Student: The target is the 8-oxo-dGTP diphosphatase YtkD: MEFHDHAGNKVVLTLNDQPDSDNKHVLIITNYNGKYLLTHNKFRGVEFPGGKVEQEETSLEAAKRELYEETGGIIDTIRYIGTYTVYAEKPFKKDVYYAQIKHIEEQDDYMETNGPVIVTTLDEVAESDKSFILKDDCVNYIVERLQKDGEYDVQ

The starting binder is this nanobody: EVQLVESGGGLVQPGGSLRLSCAASGFTLDDVIIGWFRQAPGQEREFVAAIRTSNGITDYSDSAEGRFTISRDNAKNTVYLQMNSLKPEDTGVYFCAREDLATGLAEYDVWGQGTQVTVSS

A model of the two together, with the target as the first chain:
Amino acid sequence: MEFHDHAGNKVVLTLNDQPDSDNKHVLIITNYNGKYLLTHNKFRGVEFPGGKVEQEETSLEAAKRELYEETGGIIDTIRYIGTYTVYAEKPFKKDVYYAQIKHIEEQDDYMETNGPVIVTTLDEVAESDKSFILKDDCVNYIVERLQKDGEYDVQ
Amino acid sequence: EVQLVESGGGLVQPGGSLRLSCAASGFTLDDVIIGWFRQAPGQEREFVAAIRTSNGITDYSDSAEGRFTISRDNAKNTVYLQMNSLKPEDTGVYFCAREDLATGLAEYDVWGQGTQVTVSS
């Protein structure tokens, strides 16, 4: 699947059965009781949780850690969706996961974010608050696919 | 040729002030995040403050809040860290770094060489 990001770079989504060990970033598409569990990044705005894979950490471990740090979300189930490859001048890749959230623990500090934002539809996020990640065509394609599969209460 | 160069470090007595500068070259401060980090010997690098250059939104660590002020001068392609009420525990090498918002990776991709700040009586 081919897309373009907000900077005009070609994006390729590769649906696959396992993470690539060379991918150094994760993105987590979230489901909390049929709703979206987002985070308010202090600088970018409202978006799905994500971040860098740390040294000695697997991609899956990073996904669980970033989700918890940014939202307090505790995972019920998690599965790999695929690889999000950006063909910028220096190409980079993200591992994309889909997670169903069991419950949310309130935190004193959400690190790079101001904590969780729970919405029934993505359109509930004010346009001025949406990060470019939340507006991304490839991310929207993944969300639409999940919506068609009946994962969310409202489409 | 994208670079960040820190300056303004030095020796200061407790309670004193310093103003650090982070000069950017090879890119403009149109819409990036510039952060300040510090590292004491034997310690991990820790976050101090950050600013989004397009709109001036800032974030501070608990230790910096109320004492330090981050600011930008986009015309001079420079970000500043005003450090007031300095304490010995503020001693360390101060680095500035850039997060390029265009990638969405939430990581700092350009680091300066650092400038030494020493707070000692």

How does it sit on the target?

Tutor: All structures and binding effects here come from computation, not measurement. Numbering is sequential along each chain, with no antibody scheme. The binder's Ile33 in CDR1 and Ala50, Arg52, Ile57 and Asp59 in CDR2 surround target Phe43. CDR3 reaches target His6, His25, Arg44 and Phe92. Binder Asp59, Glu99 and Glu107 form salt bridges with target Lys42, Arg44 and Lys52, respectively. Each step modifies the parent, meaning the best design so far.

Student: In CDR2, Arg52 lies against target Phe43 and hydrogen-bonds to its backbone. What does Arg52→Glu do?

Tutor: Predicted binding is greatly reduced, so the parent stays. The variant has no reliable pose. Glutamate is shorter and cannot donate that hydrogen bond, which probably loosens the hold on Phe43.

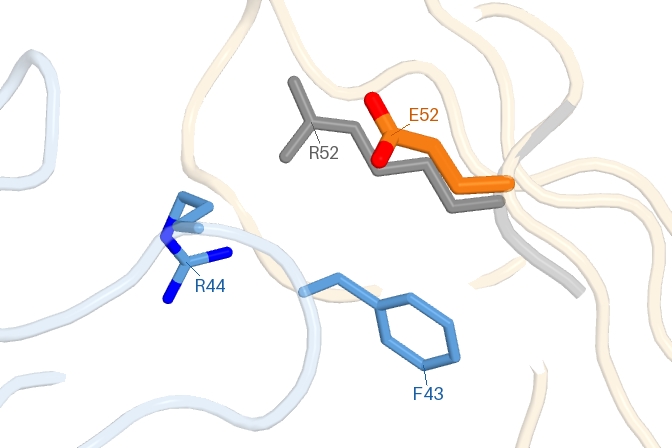
Arg52→Glu near target Phe43 and Arg44, with the old side chain gray, the new one orange and target residues blue. In every panel, a dashed line is a polar contact in that particular model; only those that persist from model to model count as bonds in the text.

Student: Gly104 in CDR3 only grazes target Lys94, Phe132 and Ile133. What about Gly104→Leu?

Tutor: Predicted affinity increases, and this becomes the parent. Leucine contacts target Asp5, Tyr84, Val86, Phe92, Ile133 and Asp136, and its backbone hydrogen-bonds to Lys94. It likely covers a largely hydrophobic surface that glycine leaves open.

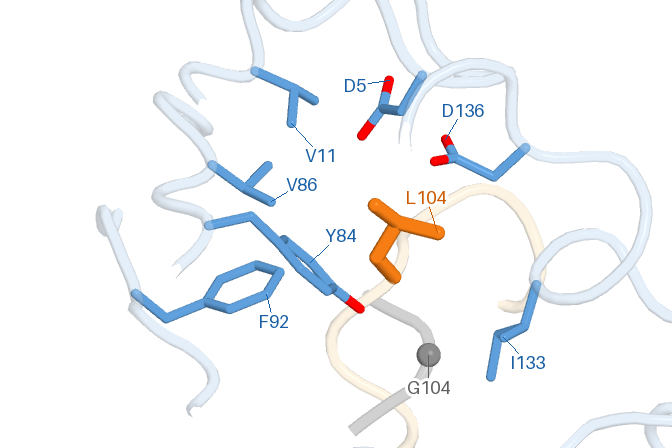
Gly104→Leu with target Asp5, Tyr84, Val86, Phe92, Ile133 and Asp136.

Student: In the same loop, Ala102 now touches target Ala7, with a hydrogen bond between their backbones, and Ala106 rests on target Arg44. How do Ala102→Val and Ala106→Gly fare together?

Tutor: The modelled interaction gets stronger, and both carry forward. The pose shifts: Val102 meets target Phe92, while Gly106 hardly reaches Arg44. The backbones of binder Leu101 and Thr103 gain hydrogen bonds to target His6 and Lys94, respectively, and Leu104 leaves target Asp5, Tyr84 and Val86. Valine may add nonpolar packing and glycine may let the loop resettle, but their contributions cannot be separated.

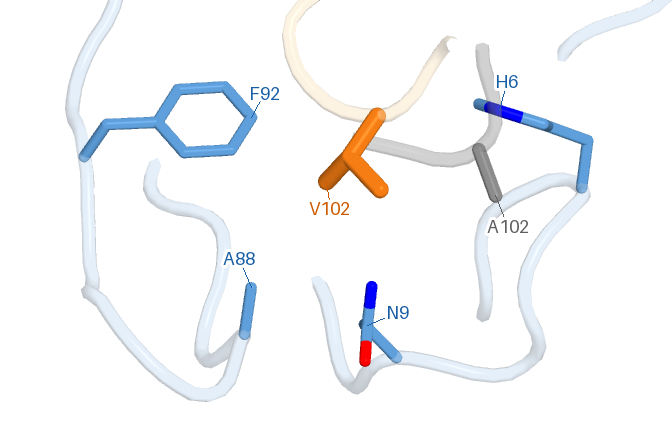
Ala102→Val, with the old binder overlaid on the new pose, near target His6, Asn9, Ala88 and Phe92.

Student: In this parent, Leu104 sits among target His6, Arg44, Phe132 and Ile133, with a backbone hydrogen bond to Arg44. What follows from Leu104→Gln?

Tutor: Predicted affinity decreases sharply, so leucine stays. Glutamine keeps only Ile133 of those partners, and binder Leu101 loses its hydrogen bond to target His6. A polar amide probably suits this partly greasy site poorly.

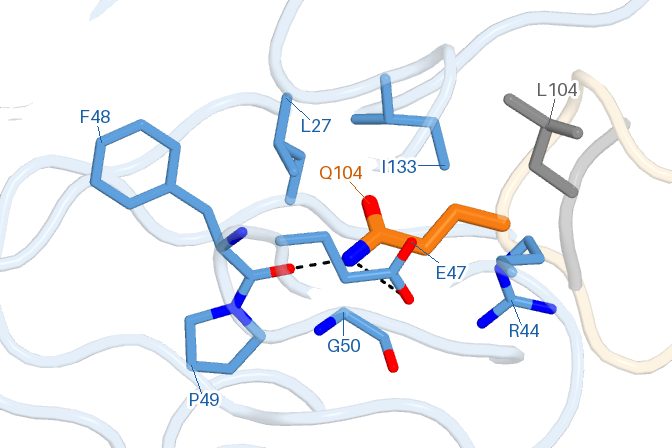
Leu104→Gln with target Leu27, Arg44, Glu47, Phe48 and Ile133.

Student: And Val102→Glu, where the valine leans on target Phe92?

Tutor: That substitution is expected to hurt badly and is dropped. Glutamate merely brushes target Asp5, His6, Ala7 and Asn9. The likely cost is trading packing against an aromatic ring for a charge with no clear partner.

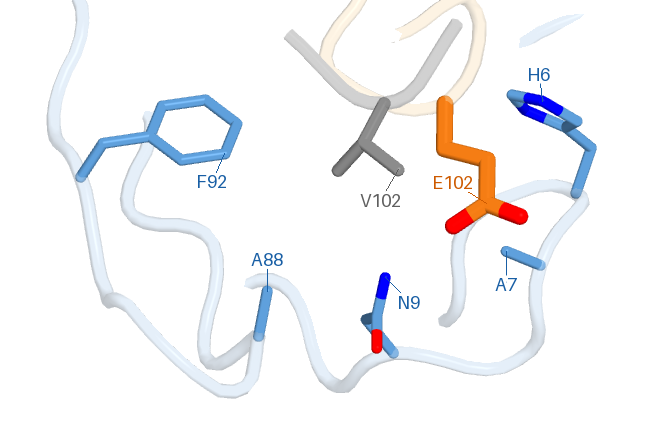
Val102→Glu beside target His6, Ala7, Asn9, Ala88 and Phe92.

Student: Suppose Val102→Pro comes with Leu105→Ser. The valine contacts target Phe92, and the leucine, also in CDR3, contacts target His25 and Gly51.

Tutor: The modelled interaction gets much weaker, and neither is kept. No dependable pose emerges, so contacts cannot explain it. Proline might distort the loop, or serine might offer too little surface.

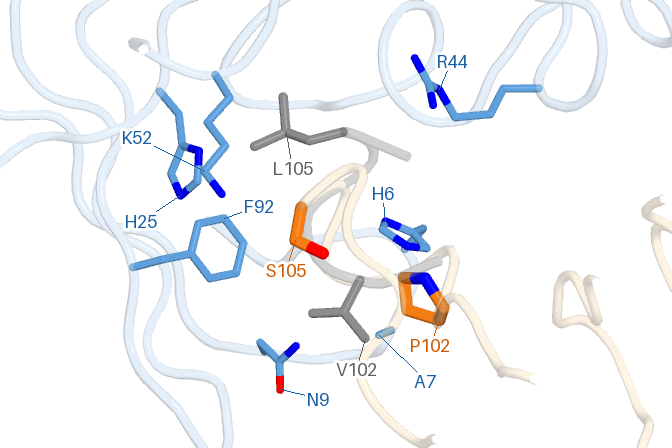
Val102→Pro and Leu105→Ser, overlaid on the parent's pose, near target His6, His25, Arg44, Lys52 and Phe92.

Student: What does Leu105→Thr do alone, at that contact with target His25 and Gly51?

Tutor: Predicted binding is improved, making this the parent. Threonine keeps both contacts, and binder Thr103 now also touches His25. A compact, partly polar side chain may fit this spot better and let its neighbour approach.

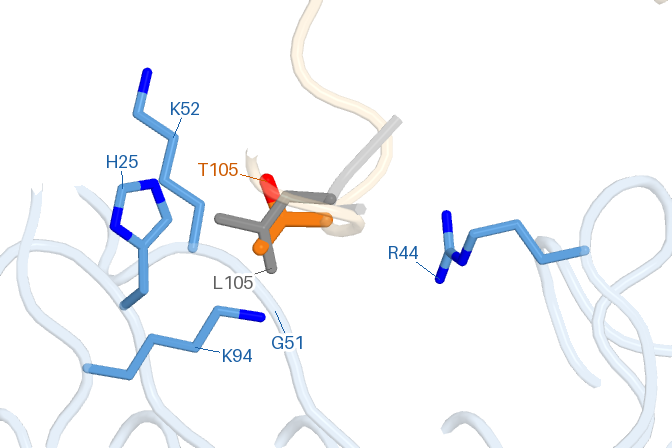
Leu105→Thr among target His25, Arg44, Gly51, Lys52 and Lys94.

Student: Leu104 still touches target His6, Arg44, Phe132 and Ile133. How does its isomer do, in Leu104→Ile?

Tutor: Predicted affinity decreases steeply, and the parent stands. Isoleucine retains Arg44 and Ile133 but loses His6, Phe132 and the backbone hydrogen bond. Since the two are similarly hydrophobic, shape seems to matter: isoleucine branches right next to the backbone.

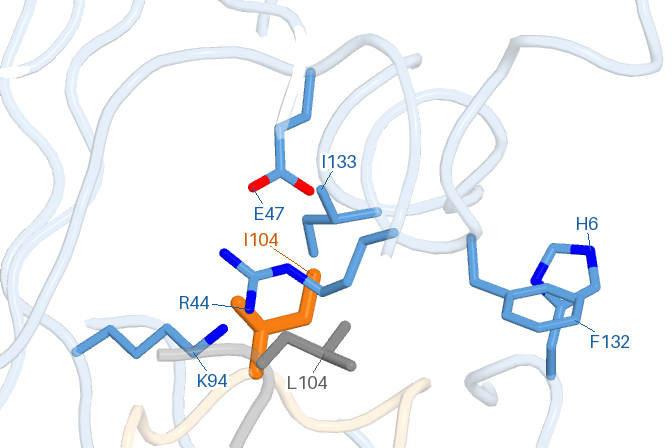
Leu104→Ile with target His6, Arg44, Phe132 and Ile133.

Student: What about Ile57→Arg with Leu104→Gly? Ile57 in CDR2 lies on target Phe43, and Leu104 has those same four partners.

Tutor: Predicted binding is strongly reduced, so both are discarded. Arg57 still contacts Phe43, while Gly104 keeps only the backbone hydrogen bond to target Arg44. Lost leucine packing is a plausible cause, given the earlier Gly104→Leu step, though arginine may contribute.

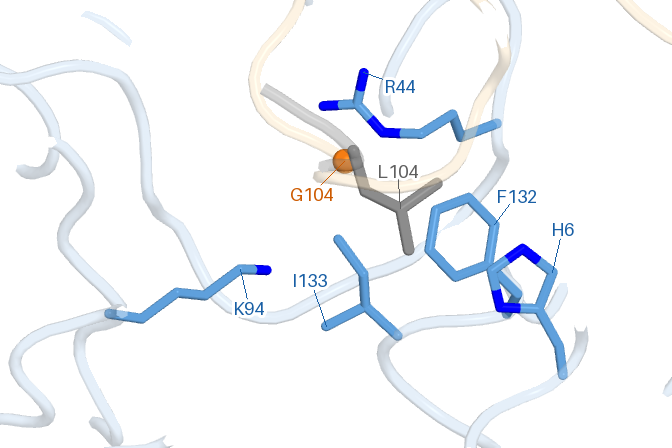
Leu104→Gly with target His6, Arg44, Lys94, Phe132 and Ile133.

Student: Leu101 in CDR3 rests on target Arg44, and its backbone bonds to target His6. What if Leu101→Tyr accompanies Leu104→Asp, in the neighbouring site by target Phe132 and Ile133?

Tutor: The pair is expected to hurt considerably and is not retained. Tyr101 exchanges its old contacts for Phe132. Asp104 still touches Arg44, Phe132 and Ile133 and forms a salt bridge with target Lys94, but binder Thr103 loses its bond to that lysine. The bridge may not repay the cost of burying a charge, although either substitution could be responsible.

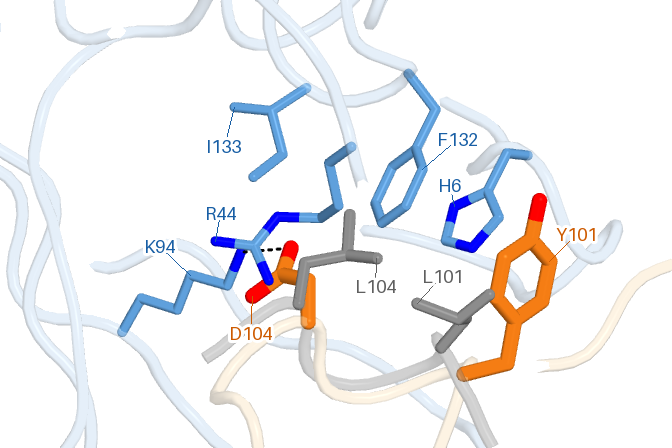
Leu101→Tyr and Leu104→Asp near target His6, Arg44, Lys94, Phe132 and Ile133.

Student: Besides that backbone bond to Lys94, binder Thr103 contacts target His25 and Phe92. What happens with Thr103→His?

Tutor: The modelled interaction gets far weaker, so threonine remains. Histidine hydrogen-bonds to target Asp5 and Lys94 and also meets Tyr84, Val86 and Phe92. However, the pose moves, breaking the salt bridge from binder Asp59 to target Lys42, along with Leu101's bond to His6 and Val102's contact with Phe92. The larger ring apparently gains local contacts at the expense of the wider fit.

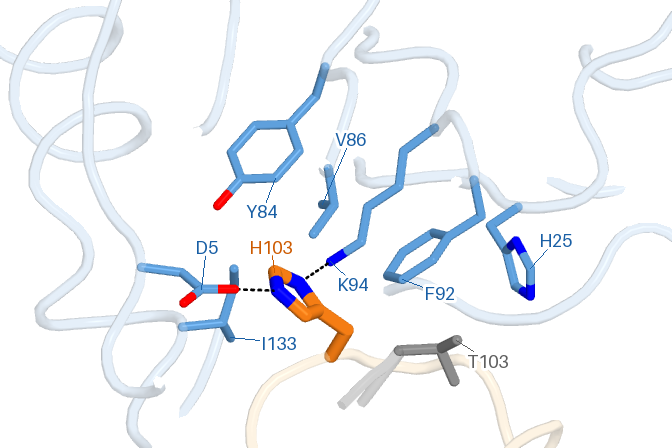
Thr103→His among target Asp5, His25, Tyr84, Val86, Phe92 and Lys94.

Student: How about a positive charge, Val102→Arg, in place of the valine on target Phe92?

Tutor: There is a large decrease in predicted affinity, and valine stays. Arginine lies against target His6 and Ala7 instead, and binder Thr103 and Leu104 lose their backbone hydrogen bonds. With both charges faring poorly, a compact nonpolar residue seems to seat the loop better.

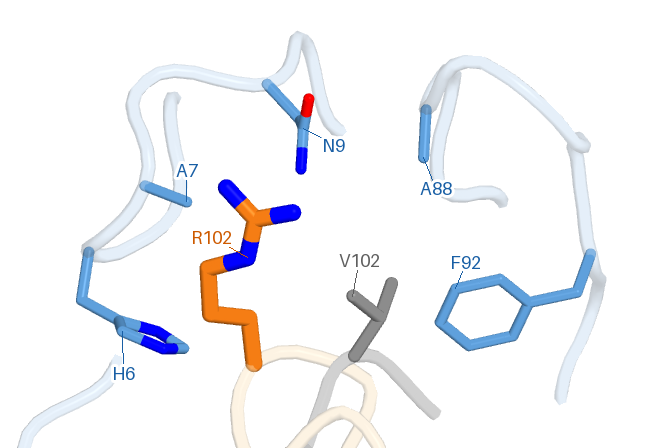
Val102→Arg beside target His6, Ala7, Asn9, Ala88 and Phe92.

Student: And Leu104→Val, where leucine spans target His6, Arg44, Phe132 and Ile133?

Tutor: Predicted binding is much reduced, leaving the parent in place. The pose shifts, and valine holds only Ile133. It is probably too short to span the site, and it shares isoleucine's early branching.

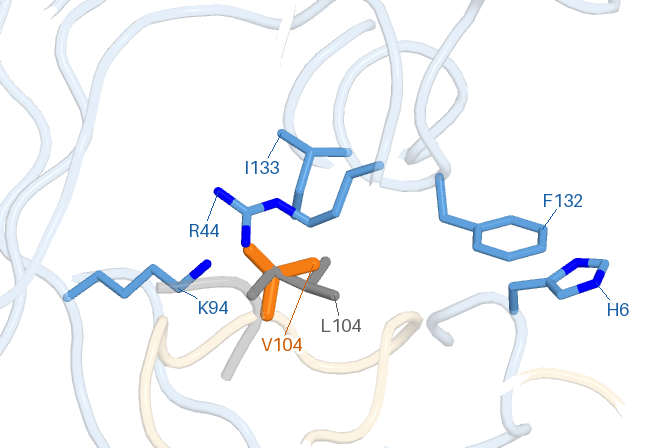
Leu104→Val with target His6, Arg44, Lys94, Phe132 and Ile133.

Student: In CDR2, Arg52 and Ile57 both touch target Phe43, and the arginine bonds to its backbone. What do Arg52→Phe and Ile57→Trp do?

Tutor: Together they are expected to hurt severely, and neither carries forward. The binder cannot be placed with confidence. Phenylalanine cannot supply arginine's hydrogen bond, and two big rings may crowd Phe43, but this step does not distinguish those effects.

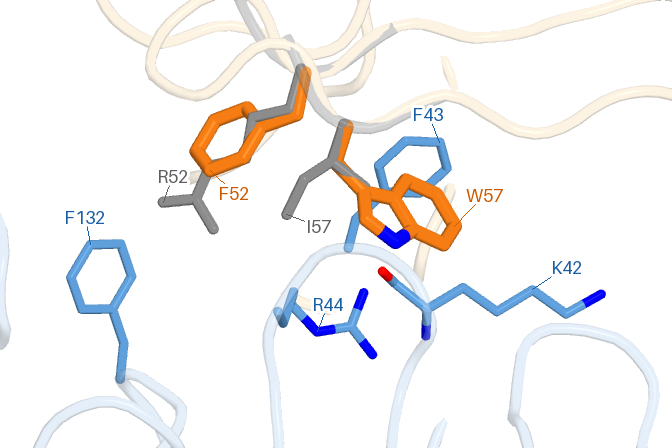
Arg52→Phe and Ile57→Trp, overlaid on the parent's pose, near target Lys42, Phe43, Arg44 and Phe132.

Student: What about Leu101→Gln, given leucine's contact with target Arg44 and backbone bond to target His6?

Tutor: Predicted affinity decreases greatly, so leucine is kept. There is no trustworthy pose to inspect. Leucine may cover the nonpolar stretch of Arg44's side chain in a way glutamine cannot.

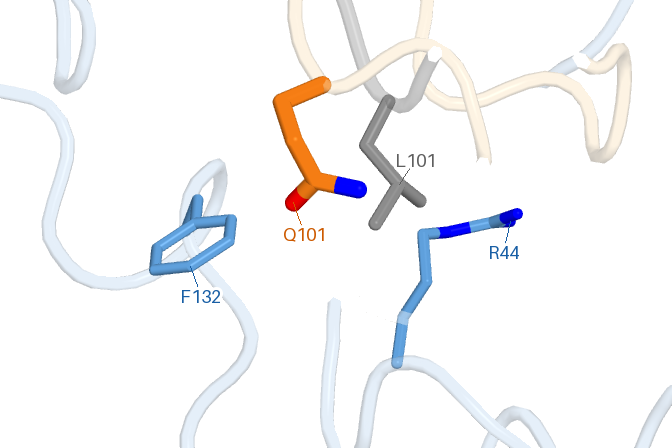
Leu101→Gln beside target Arg44 and Phe132.

Student: How does Leu104→Pro affect the site formed by target His6, Arg44, Phe132 and Ile133?

Tutor: The modelled interaction becomes much weaker, and the parent is retained. Proline touches Arg44 and Ile133 but misses the other two, and its backbone bonds to target Lys94 instead of Arg44. Binder Val102 also leaves target Phe92. The ring likely reshapes the loop while lacking leucine's reach.

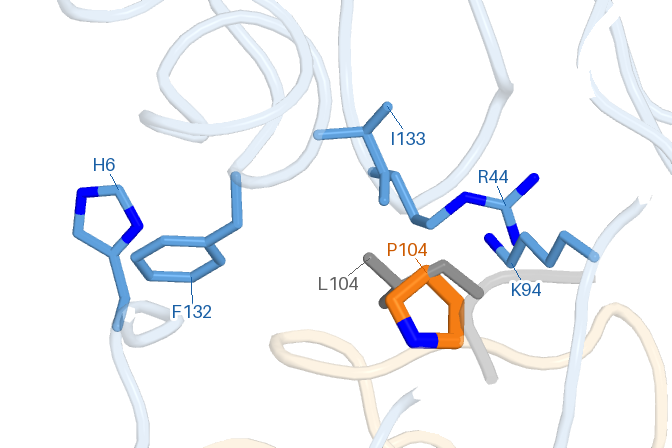
Leu104→Pro with target His6, Arg44, Lys94, Phe132 and Ile133.

Student: Ile33 in CDR1 presses against target Phe43. What comes of Ile33→Tyr?

Tutor: Predicted binding is heavily reduced, so isoleucine stays. The variant's placement is uncertain, but tyrosine may be too bulky for the cluster around Phe43.

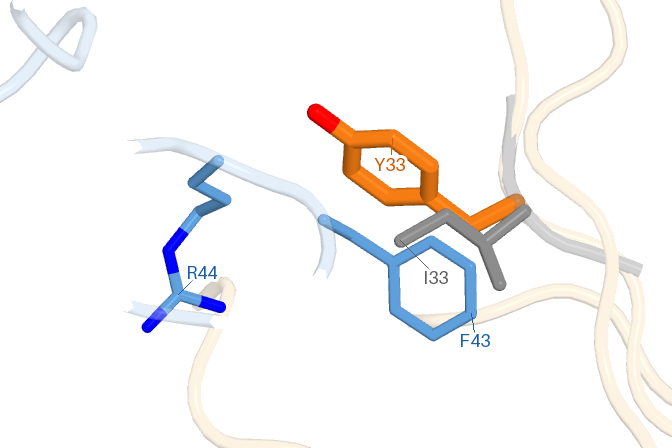
Ile33→Tyr, overlaid on the parent's pose, near target Phe43 and Arg44.

Student: Which design is best overall?

Tutor: The one carrying Ala102→Val, Gly104→Leu, Leu105→Thr and Ala106→Gly, with a confident modelled interface and predicted binding greatly improved over the start: EVQLVESGGGLVQPGGSLRLSCAASGFTLDDVIIGWFRQAPGQEREFVAAIRTSNGITDYSDSAEGRFTISRDNAKNTVYLQMNSLKPEDTGVYFCAREDLVTLTGEYDVWGQGTQVTVSS

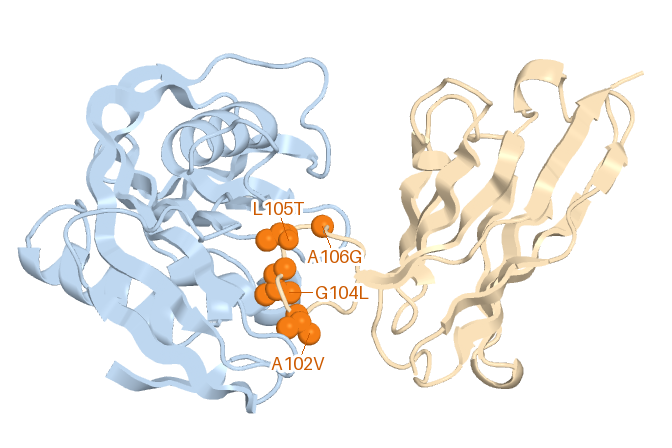
The final complex, with the target pale blue, the binder pale orange and side chains that differ from the start as orange spheres.

Student: So what does this target want from a binder?

Tutor: The predictions favor two areas of contact. One encloses target Phe43 with binder Ile33, Ala50, Ile57 and Arg52, the last also bonding to its backbone. The other uses CDR3: leucine at 101 against target Arg44, compact nonpolar valine at 102 on target Phe92, and small threonines at 103 and 105 by target His25. Position 104 favors leucine over every alternative tried, probably because its shape spans target His6, Arg44, Phe132 and Ile133. Glycine at 106 is compatible, though never tested alone. Acidic residues at 59, 99 and 107 pair with target Lys42, Arg44 and Lys52, but no step varies them.

The predictions argue against losing Arg52, adding bulky aromatics around target Phe43, or placing glutamine at 101, a charge at 102 or histidine at 103. At 104, they disfavor polar, shorter or differently branched side chains. Extra local contacts are not expected to help if they unseat the rest of the interface.